# An antibody against the molybdopterin synthase sulfur carrier subunit

A tryptophan on a beta strand is the most distinctive residue of this site on the molybdopterin synthase sulfur carrier subunit from Actinomycetota. Every structure and outcome here came from computational prediction, and none was measured.

Target: MATLRLFASAREAAGCGSDTFPEKSVGALLDAAIGRYGTPFAEVLPTCRVWLNGEEADRETALQDSDEVAVLPPVSGGL

Starting antibody Fv: VH: QVQLVESGPGRVKPSQTLSLTCTVSGDSISNEKARWNWIRQPAGKELEWIGRILSNGRANYNPSLKSRVTISVDRSKNEFSLTLNSVTAADTAVYFCGRISYVDHSAYWGQGTLVTVSS VL: AIQMTQSPSTLSASVGDRVTITCRASQDVYGMLAWYQQKPGKAPKLLIYDADELESGVPTRFSGSGSGTEFTLTISSLQPDDFASYYCQQLFQGGTFGRGTKVEIK

Predicted starting complex, target first:
């Protein structure tokens, strides 16, 4: 299982800060997360950077067990 | 309960290789939720993160040490290890191994082992 | 590398005081920040993960706050067991620690 970590507005939209997924690619994991968390998460996700084990990743990137995917919303200036 | 015990030589000569082993009990080194860490602390100084390894063998290292450090797992012994090449007196410290899991919201640390680099 | 500027370096306080310790990261760490307590000769003990989540078994007088680059550890009413050194660690890229804050008895 890979770990998904969620921060800021992505964490709020999902209702959790971490979760696990059996999917074997970043894209498949994010699609499964949309299904699990619903529309609020689906709306936040396109604004986010996606990170795999400390490096930027795209949807085609393969996942191994224990990999860590992070969903990183843009920095909010505090308004 | 998860326990971690550091082992290795207490003294290493300058320019030699420091090798430490962390023996894990109460959990599997293959635990997908675990992040296996090494940190160190010179006497009277701040904590320094050395690096971490995942059960899949993927590691991340402190950039200041990356050229000299390797962390690896031995699944058959339920251990992970630290290798630090070309040591100097600046590498004298207490070394701790640890298990961090963000999914379980837990951290377990060993009691530490002193390594002195001297002639 | 991400630098962590922790302040103050030393803090003198009395039992019952409210204690505040800050860490500033040189870049956004997305709340990937932990706080540790360490007593002399002992391993660090995790207090706070993900900037504001209390670790299991840690007293509720400890709290964390902050996001982006600015983070705060608060002890609402200092107890005798709380005289120790405190460290922040960013976990976004690598795992840089702050230089620590020693909380001493006044």
């Amino acid at each position: 299982m890979a770990t998904l970590r969620l921060f800021a507005s992505a964490r709020e939209a999902a209702g959790c800060g971490s979760d696990t997924f059996p999917e074997k690619s970043v894209g498949a994991l994010l699609d499964a997360a949309i299904g699990r968390y619903g529309t609020p998460f689906a709306e936040v996700l396109p604004t986010c950077r996606v990170w795999l084990n400390g490096e930027e990743a795209d949807r085609e990137t393969a996942l191994q067990d224990s990999d860590e995917v992070a969903v990183l919303p843009p920095v909010s200036g505090g308004l | 309960q998860v326990q971690l015990v550091e082992s290795g030589p207490g003294r290493v000569k300058p320019s030699q290789t420091l090798s430490l082993t962390c023996t894990v009990s109460g959990d599997s080194i293959s635990n997908e939720k675990a992040r296996w860490n090494w940190i160190r602390q010179p006497a009277g100084k701040e904590l320094e993160w050395i690096g971490r390894i995942l059960s899949n063998g993927r590691a991340n290292y402190n950039p200041s040490l990356k050229s000299r450090v390797t962390i690896s797992v031995d699944r058959s012994k339920n251990e992970f290890s630290l290798t630090l090449n070309s040591v100097t007196a600046a590498d004298t410290a207490v070394y701790f191994c640890g298990r961090i899991s963000y999914v379980d919201h837990s951290a377990y640390w060993g009691q530490g082992t002193l390594v002195t680099v001297s002639s | 590398a991400i630098q962590m500027t922790q302040s103050p370096s030393t803090l003198s306080a009395s039992v019952g005081d409210r204690v505040t310790i800050t860490c500033r990261a040189s870049q956004d760490v997305y709340g990937m920040l932990a706080w540790y307590q360490q007593k002399p000769g002992k391993a660090p003990k995790l207090l706070i993960y993900d900037a504001d989540e209390l670790e299991s078994g840690v007293p509720t007088r400890f709290s964390g706050s902050g996001s982006g680059t600015e983070f705060t550890l608060t002890i609402s009413s200092l107890q005798p067991d709380d005289f120790a050194s405190y460290y922040c660690q960013q976990l976004f890229q690598g795992g840089t620690f702050g230089r620590g804050t020693k909380v001493e008895i006044k």

Numbering is sequential along each chain. Antibody residues are marked heavy or light, and all others belong to the target.

At the start, the light chain covered that tryptophan, W51, along with F7, L72 and V75. Heavy CDR-H1 and CDR-H2 met the polar loop at D65, S66 and D67, while CDR-H3 lay against R5, T20 and E68. Each mutant was built on the best design so far and compared with it.

## CDR-H1, CDR-H2 and the third loops

The first mutant, heavy E32R + heavy R58K, was predicted to bind worse. Heavy E32 in CDR-H1 had hydrogen bonded to the M1 backbone and rested on D65 and S66, while heavy R58 in CDR-H2 grazed N53 and D67. Arginine might seem a better neighbor for acidic D65, but the mutant could not be placed reliably, leaving the cause unclear.

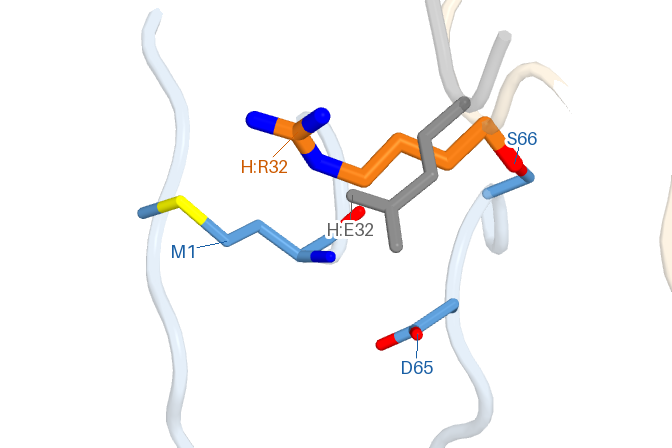
Heavy E32R beside target M1, D65 and S66, with the old side chain gray, the new one orange and target residues blue. Only one of the repeated predictions is pictured each time, with dashes for its possible hydrogen bonds; only those that persist from model to model count as bonds in the text.

Relative to the best design so far, light L91E made the predicted interaction far stronger. This CDR-L3 leucine had no stable contact, and the glutamate only brushed R5. Elsewhere, heavy N56 settled against S66, heavy R58 against Q64, and heavy N60 hydrogen bonded to the N53 backbone. An acid near R5 may have helped seat the whole antibody. The substitution was kept.

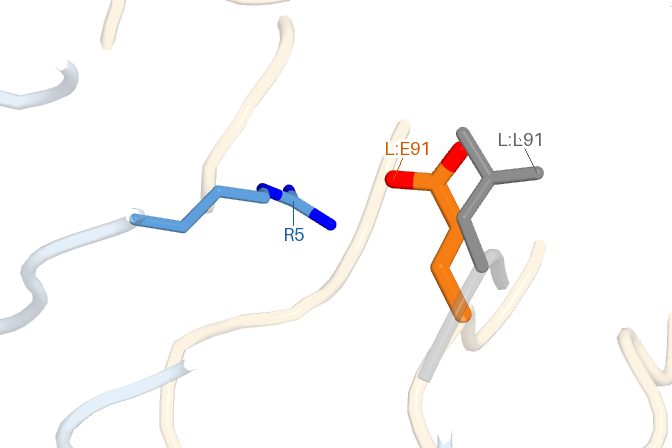
Light L91E with target R5.

When it came to heavy V103T + light F92D, predicted binding got far worse. Heavy V103 in CDR-H3 had touched T3 and T20, and light F92 in CDR-L3 had covered W51 and L72. No trustworthy complex emerged. Putting a charge against that greasy patch was plausibly costly, though both substitutions were made together.

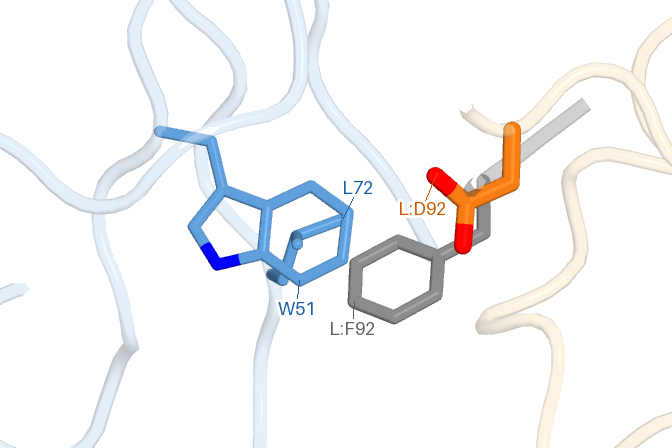
Light F92D with target W51 and L72.

## Around R49, R11 and CDR-H3

Here was the deal with light Y30D + light D52R: it was predicted to bind worse. In CDR-L1, light Y30 had hydrogen bonded to R49 and leaned on L72 and P73; the aspartate met only nonpolar F7 and L72. In CDR-L2, light D52 lost its salt bridge to R11, although light D50 picked one up. An arginine probably made a poor neighbor for R11.

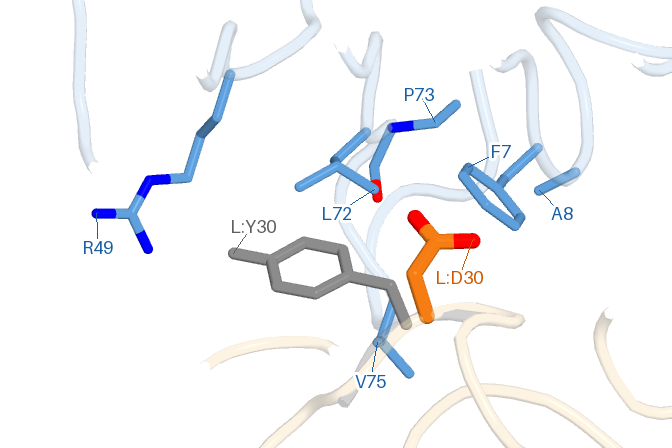
Light Y30D with target F7, R49, L72 and P73.

Against the same design, light Y30V + light D52N weakened the modelled interaction. Valine held on to L72 but gave up R49 and P73, while light D28 came to rest on V75. The neutral asparagine made no lasting contact. Both replacements for light D52 had removed its salt bridge, suggesting that the charge mattered, though light Y30 changed each time too.

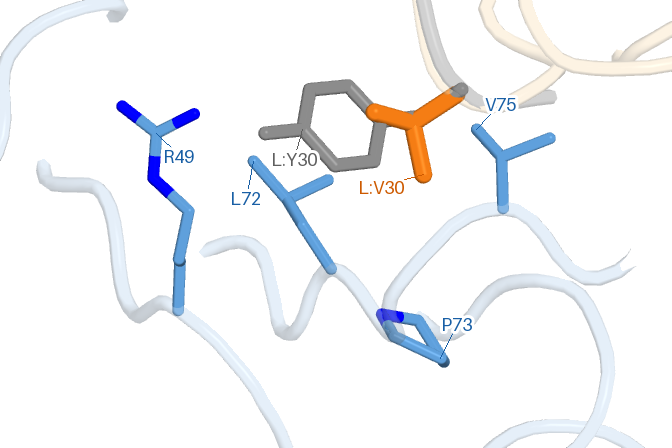
Light Y30V with target R49, L72, P73 and V75.

With heavy V103P + light E53P, predicted binding got worse. The heavy proline traded T3 and T20 for packing and a backbone hydrogen bond at S18. In CDR-L2, light E53 had formed a salt bridge with R11, which proline hardly reached. New hydrogen bonds from heavy Y102 to R5 and the light D50 backbone to R11 did not compensate, perhaps because the prolines constrained both loops.

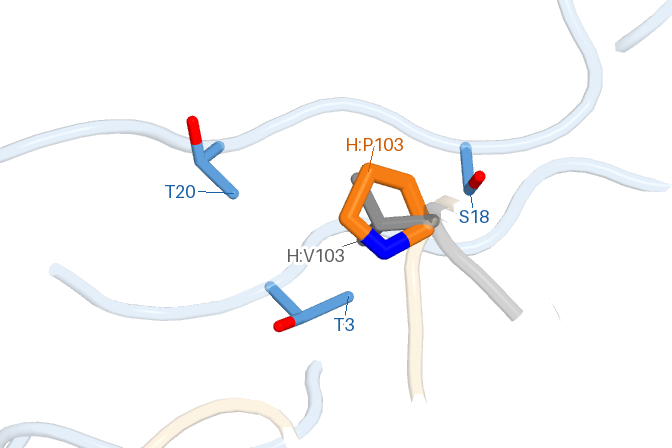
Heavy V103P with target T3, S18 and T20.

The heavy Y102F mutant was predicted to bind about the same. This CDR-H3 ring stayed on R5, its backbone hydrogen bond to S18 disappeared, and light E91 gained a salt bridge with R5. The hydroxyl appeared dispensable, but the tyrosine stayed.

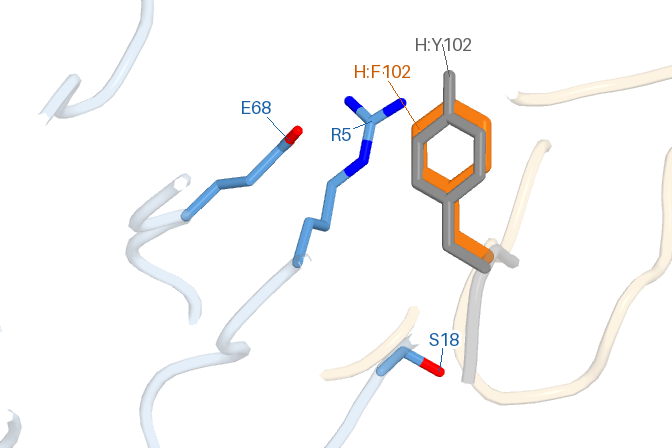
Heavy Y102F with target R5, S18 and E68.

Compared with the best design so far, heavy N60Q + light E53L strengthened the predicted interaction. In CDR-H2, the longer glutamine lay against N53 instead of hydrogen bonding to its backbone. The leucine replaced a salt bridge to R11 with packing, which an arginine's long hydrocarbon stem allows. Either could have supplied the gain, and both were carried forward.

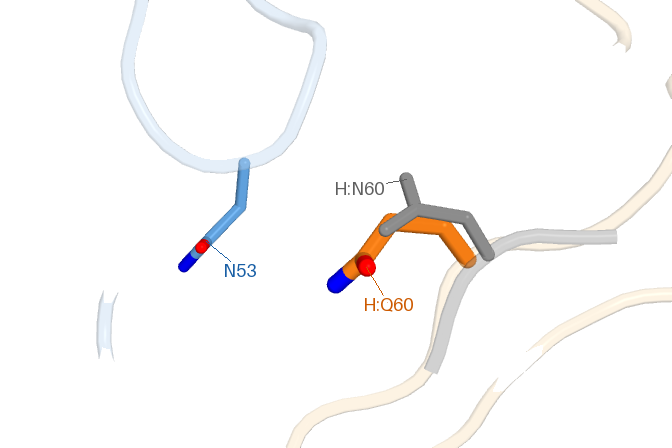
Heavy N60Q with target N53.

## The T3 strand and the F7, W51 and L72 patch

As for heavy V103Y + light Q93S, modelled binding got far worse. The tyrosine extended valine's contact with T3 to D19 and T20, while the serine in CDR-L3 lost glutamine's faint touch on W51. Heavy R58 also came away from Q64 and D67. The bulky ring may have shifted the heavy chain, though its effect was not isolated.

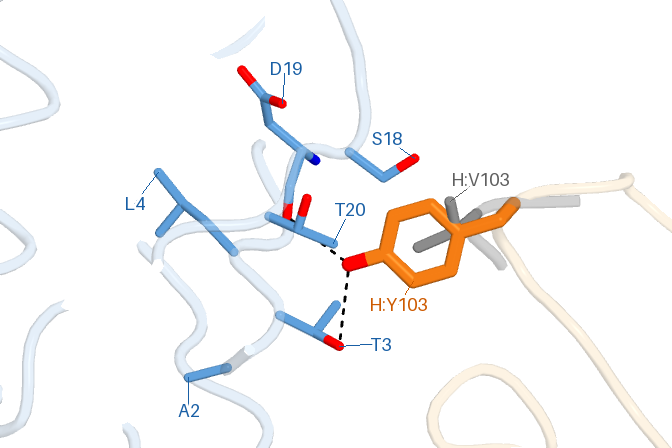
Heavy V103Y with target T3, S18, D19 and T20.

The light M32D mutant was predicted to bind far worse. In CDR-L1, methionine had rested on F7; aspartate still touched it and added a salt bridge to R5. Heavy R35 gained contact with E68 but lost its hydrogen bond to the S66 backbone, and heavy R58 left Q64 and D67. The salt bridge apparently could not pay for replacing a flexible, nonpolar partner of F7.

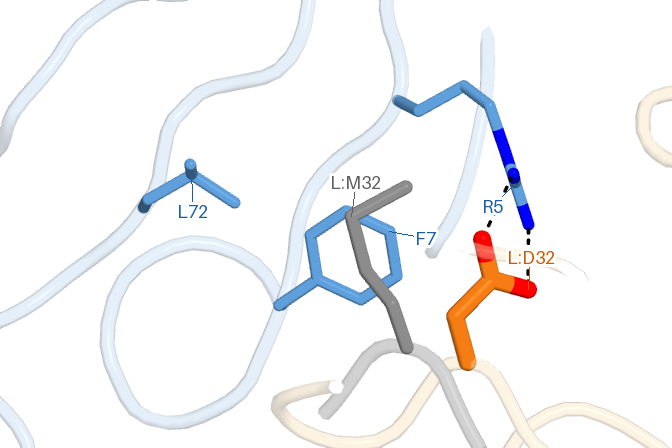
Light M32D with target R5, F7 and L72.

Relative to the best design so far, light F92I made the computed interaction far weaker. Isoleucine kept W51 but missed L72. Light Y30 lost its hydrogen bond to R49 and heavy E32 its packing on S66, although heavy Q60 gained a hydrogen bond to the N53 backbone. Being hydrophobic was evidently not enough; the flat ring probably fitted better.

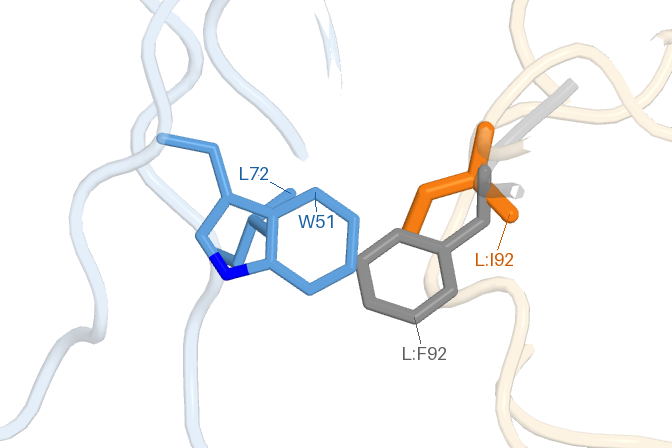
Light F92I with target W51 and L72.

When it came to light Y30V + light Y49F, predicted binding got better, and both were kept. Valine again retained L72 without the R49 hydrogen bond, and framework residue light 49 had no stable contact in either form. Heavy V103 loosened from T3, light F92 left L72, and heavy R52 approached the like-charged R5. These contacts do not explain the gain. They do make light D52N the likelier culprit in the earlier valine mutant, although the background had since changed.

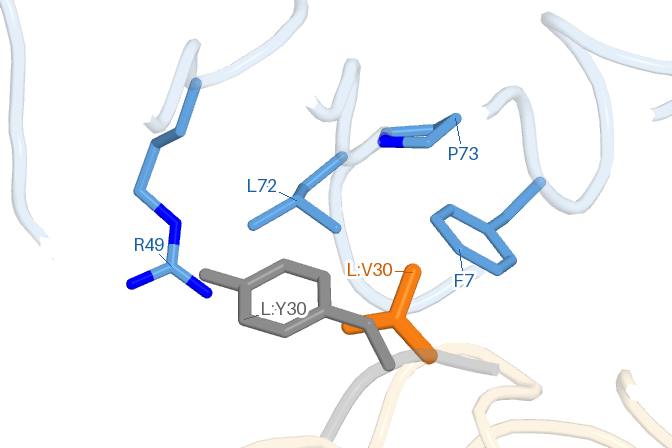
Light Y30V with target F7, R49, L72 and P73.

The light Q93I mutant was expected to bind about the same. Both side chains lay against W51, so extra hydrophobicity seemed to buy nothing here, and glutamine remained.

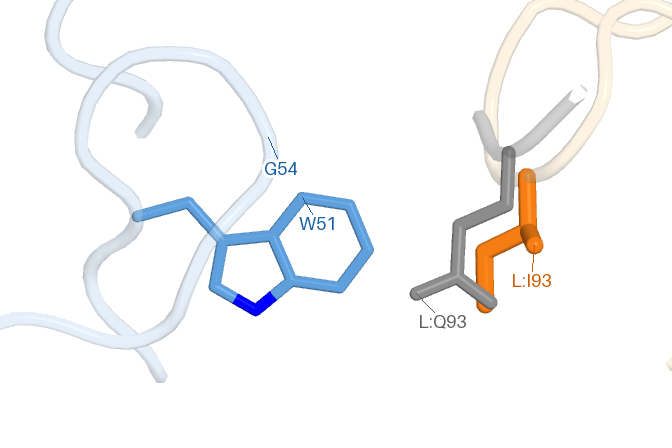
Light Q93I with target W51 and G54.

## R5 and the S66 loop

Against the best design so far, heavy Y102Q + light D50V greatly weakened the predicted interaction. Heavy Y102 had covered R5 and made a backbone hydrogen bond to S18. Light D50 in CDR-L2 had a salt bridge to R5, contact with F7 and a backbone hydrogen bond to R11. The mutant's placement was uncertain, possibly because R5 lost a ring and a countercharge at once.

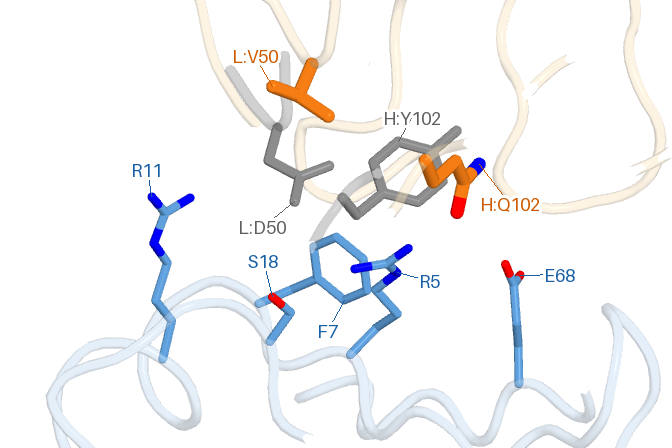
Heavy Y102Q + light D50V with target R5, F7, R11 and S18.

With heavy S55N + light E91W, predicted binding got far worse. Heavy S55 in CDR-H2 had hydrogen bonded to S66, and light E91 had sat just within reach of R5. No dependable structure resulted. Both replacements were larger, so crowding or the lost acid could have been responsible.

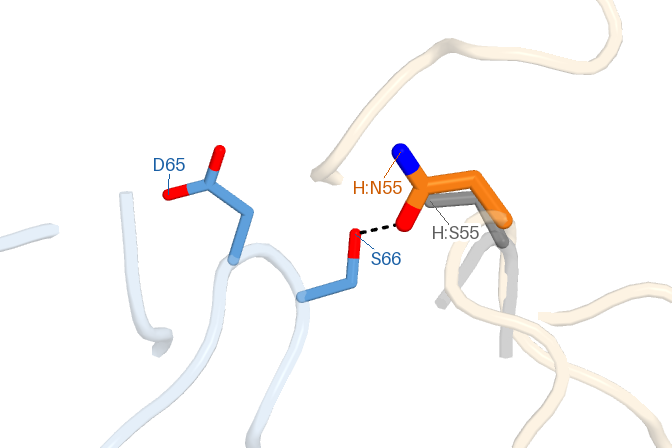
Heavy S55N with target D65 and S66.

The heavy L54P + heavy V103T mutant was predicted to bind worse. In CDR-H2, leucine had pressed against S66, which proline only skimmed. Threonine, like valine, stayed loosely near T3, S18 and T20, and also brushed D19. Heavy E32 lost its packing on S66 and heavy R35 its hydrogen bond to T3, hinting at a disturbed grip around S66.

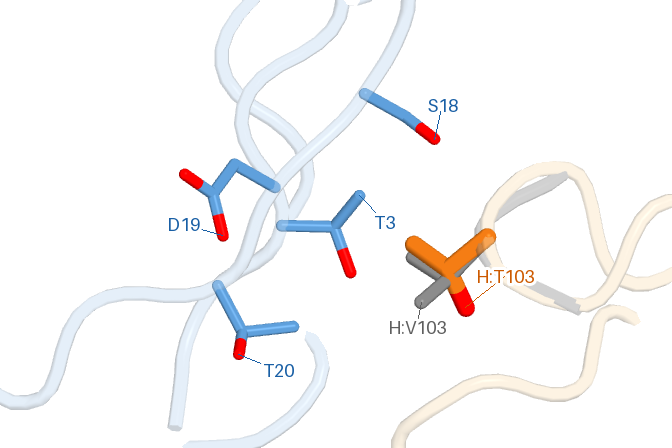
Heavy V103T with target T3, S18, D19 and T20.

Relative to the best design so far, heavy E32T + heavy K33Y weakened the modelled interaction. In CDR-H1, tyrosine settled on T20, which lysine had scarcely touched, while threonine kept S66 but lost D65 and the M1 hydrogen bond. As with the earlier arginine, removing the like charge beside D65 brought no net benefit in the pair.

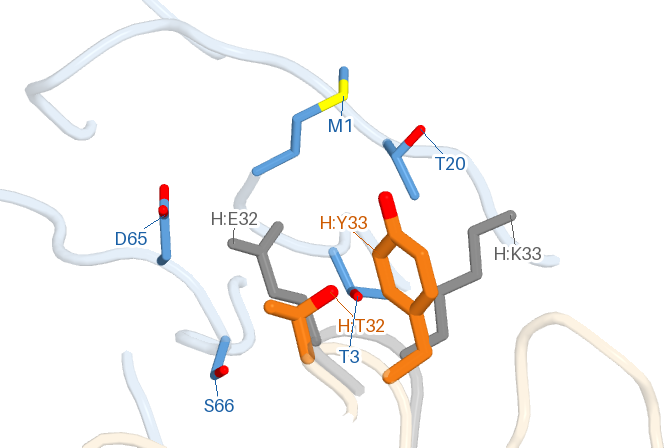
Heavy E32T + heavy K33Y with target M1, T20, D65 and S66.

Now, with light E91K + light F92Y, predicted binding got far worse. Lysine lost the slight contact with R5, while tyrosine kept W51 and added a hydrogen bond to R49. Heavy R35 lost its bond to the S66 backbone, heavy R58 left Q64, and heavy R52 moved away from R5. Reversing the charge near R5 was a plausible cause, but the added hydroxyl could not be cleared.

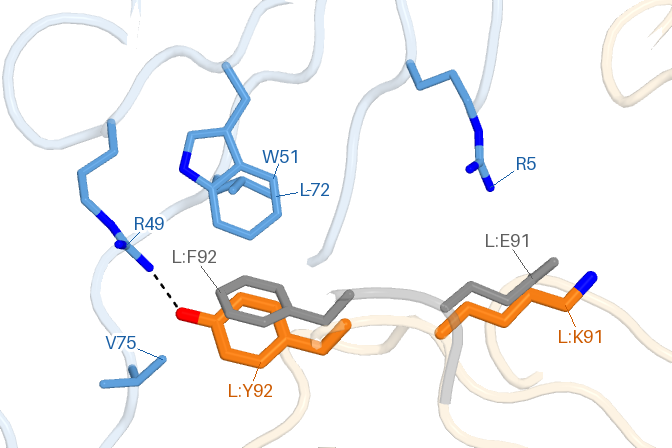
Light E91K + light F92Y with target R5, R49, W51 and L72.

## What the target wants

The best design overall carried heavy N60Q and light Y30V + Y49F + E53L + L91E. It had a confidently modelled interface and was predicted to bind far better than the start.

Final design: VH: QVQLVESGPGRVKPSQTLSLTCTVSGDSISNEKARWNWIRQPAGKELEWIGRILSNGRAQYNPSLKSRVTISVDRSKNEFSLTLNSVTAADTAVYFCGRISYVDHSAYWGQGTLVTVSS VL: AIQMTQSPSTLSASVGDRVTITCRASQDVVGMLAWYQQKPGKAPKLLIFDADLLESGVPTRFSGSGSGTEFTLTISSLQPDDFASYYCQQEFQGGTFGRGTKVEIK

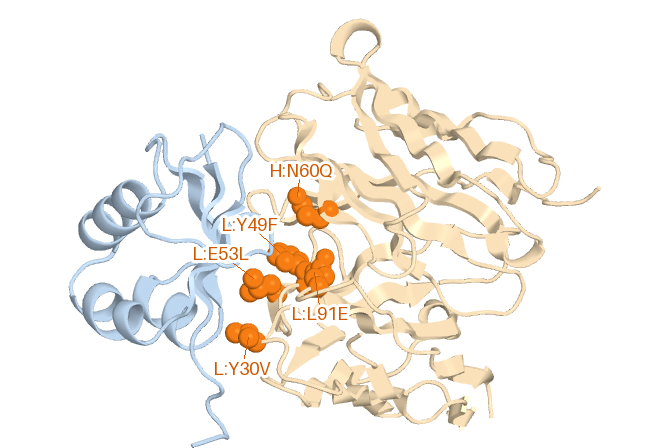
The final complex, with the target pale blue, the antibody pale orange and side chains that differ from the start as orange spheres.

The predictions favor acids near the target's arginines: light E91 and D50 toward R5, and light D52 toward R11. Light E91 was the only gain traced to a single substitution. They also favor a ring at heavy 102 over R5, phenylalanine at light 92 on W51 and methionine at light 32 on F7. Nonpolar light V30 and L53 suit L72 and R11, while light 93 accepts glutamine or isoleucine.

On the polar side, the favored arrangement keeps heavy E32, L54, S55 and N56 around the S66 loop, heavy R35 and R52 paired with E68, heavy R58 with D67, and heavy Q60 against N53.

The predictions argue against charges on the aromatic patch and, less firmly because they came in pairs, against prolines in contacting loops, bulk at heavy 103 and loss of the acids at light 50, 52 and 91. A new salt bridge or hydrogen bond is no guarantee of better predicted binding, especially when contacts elsewhere give way.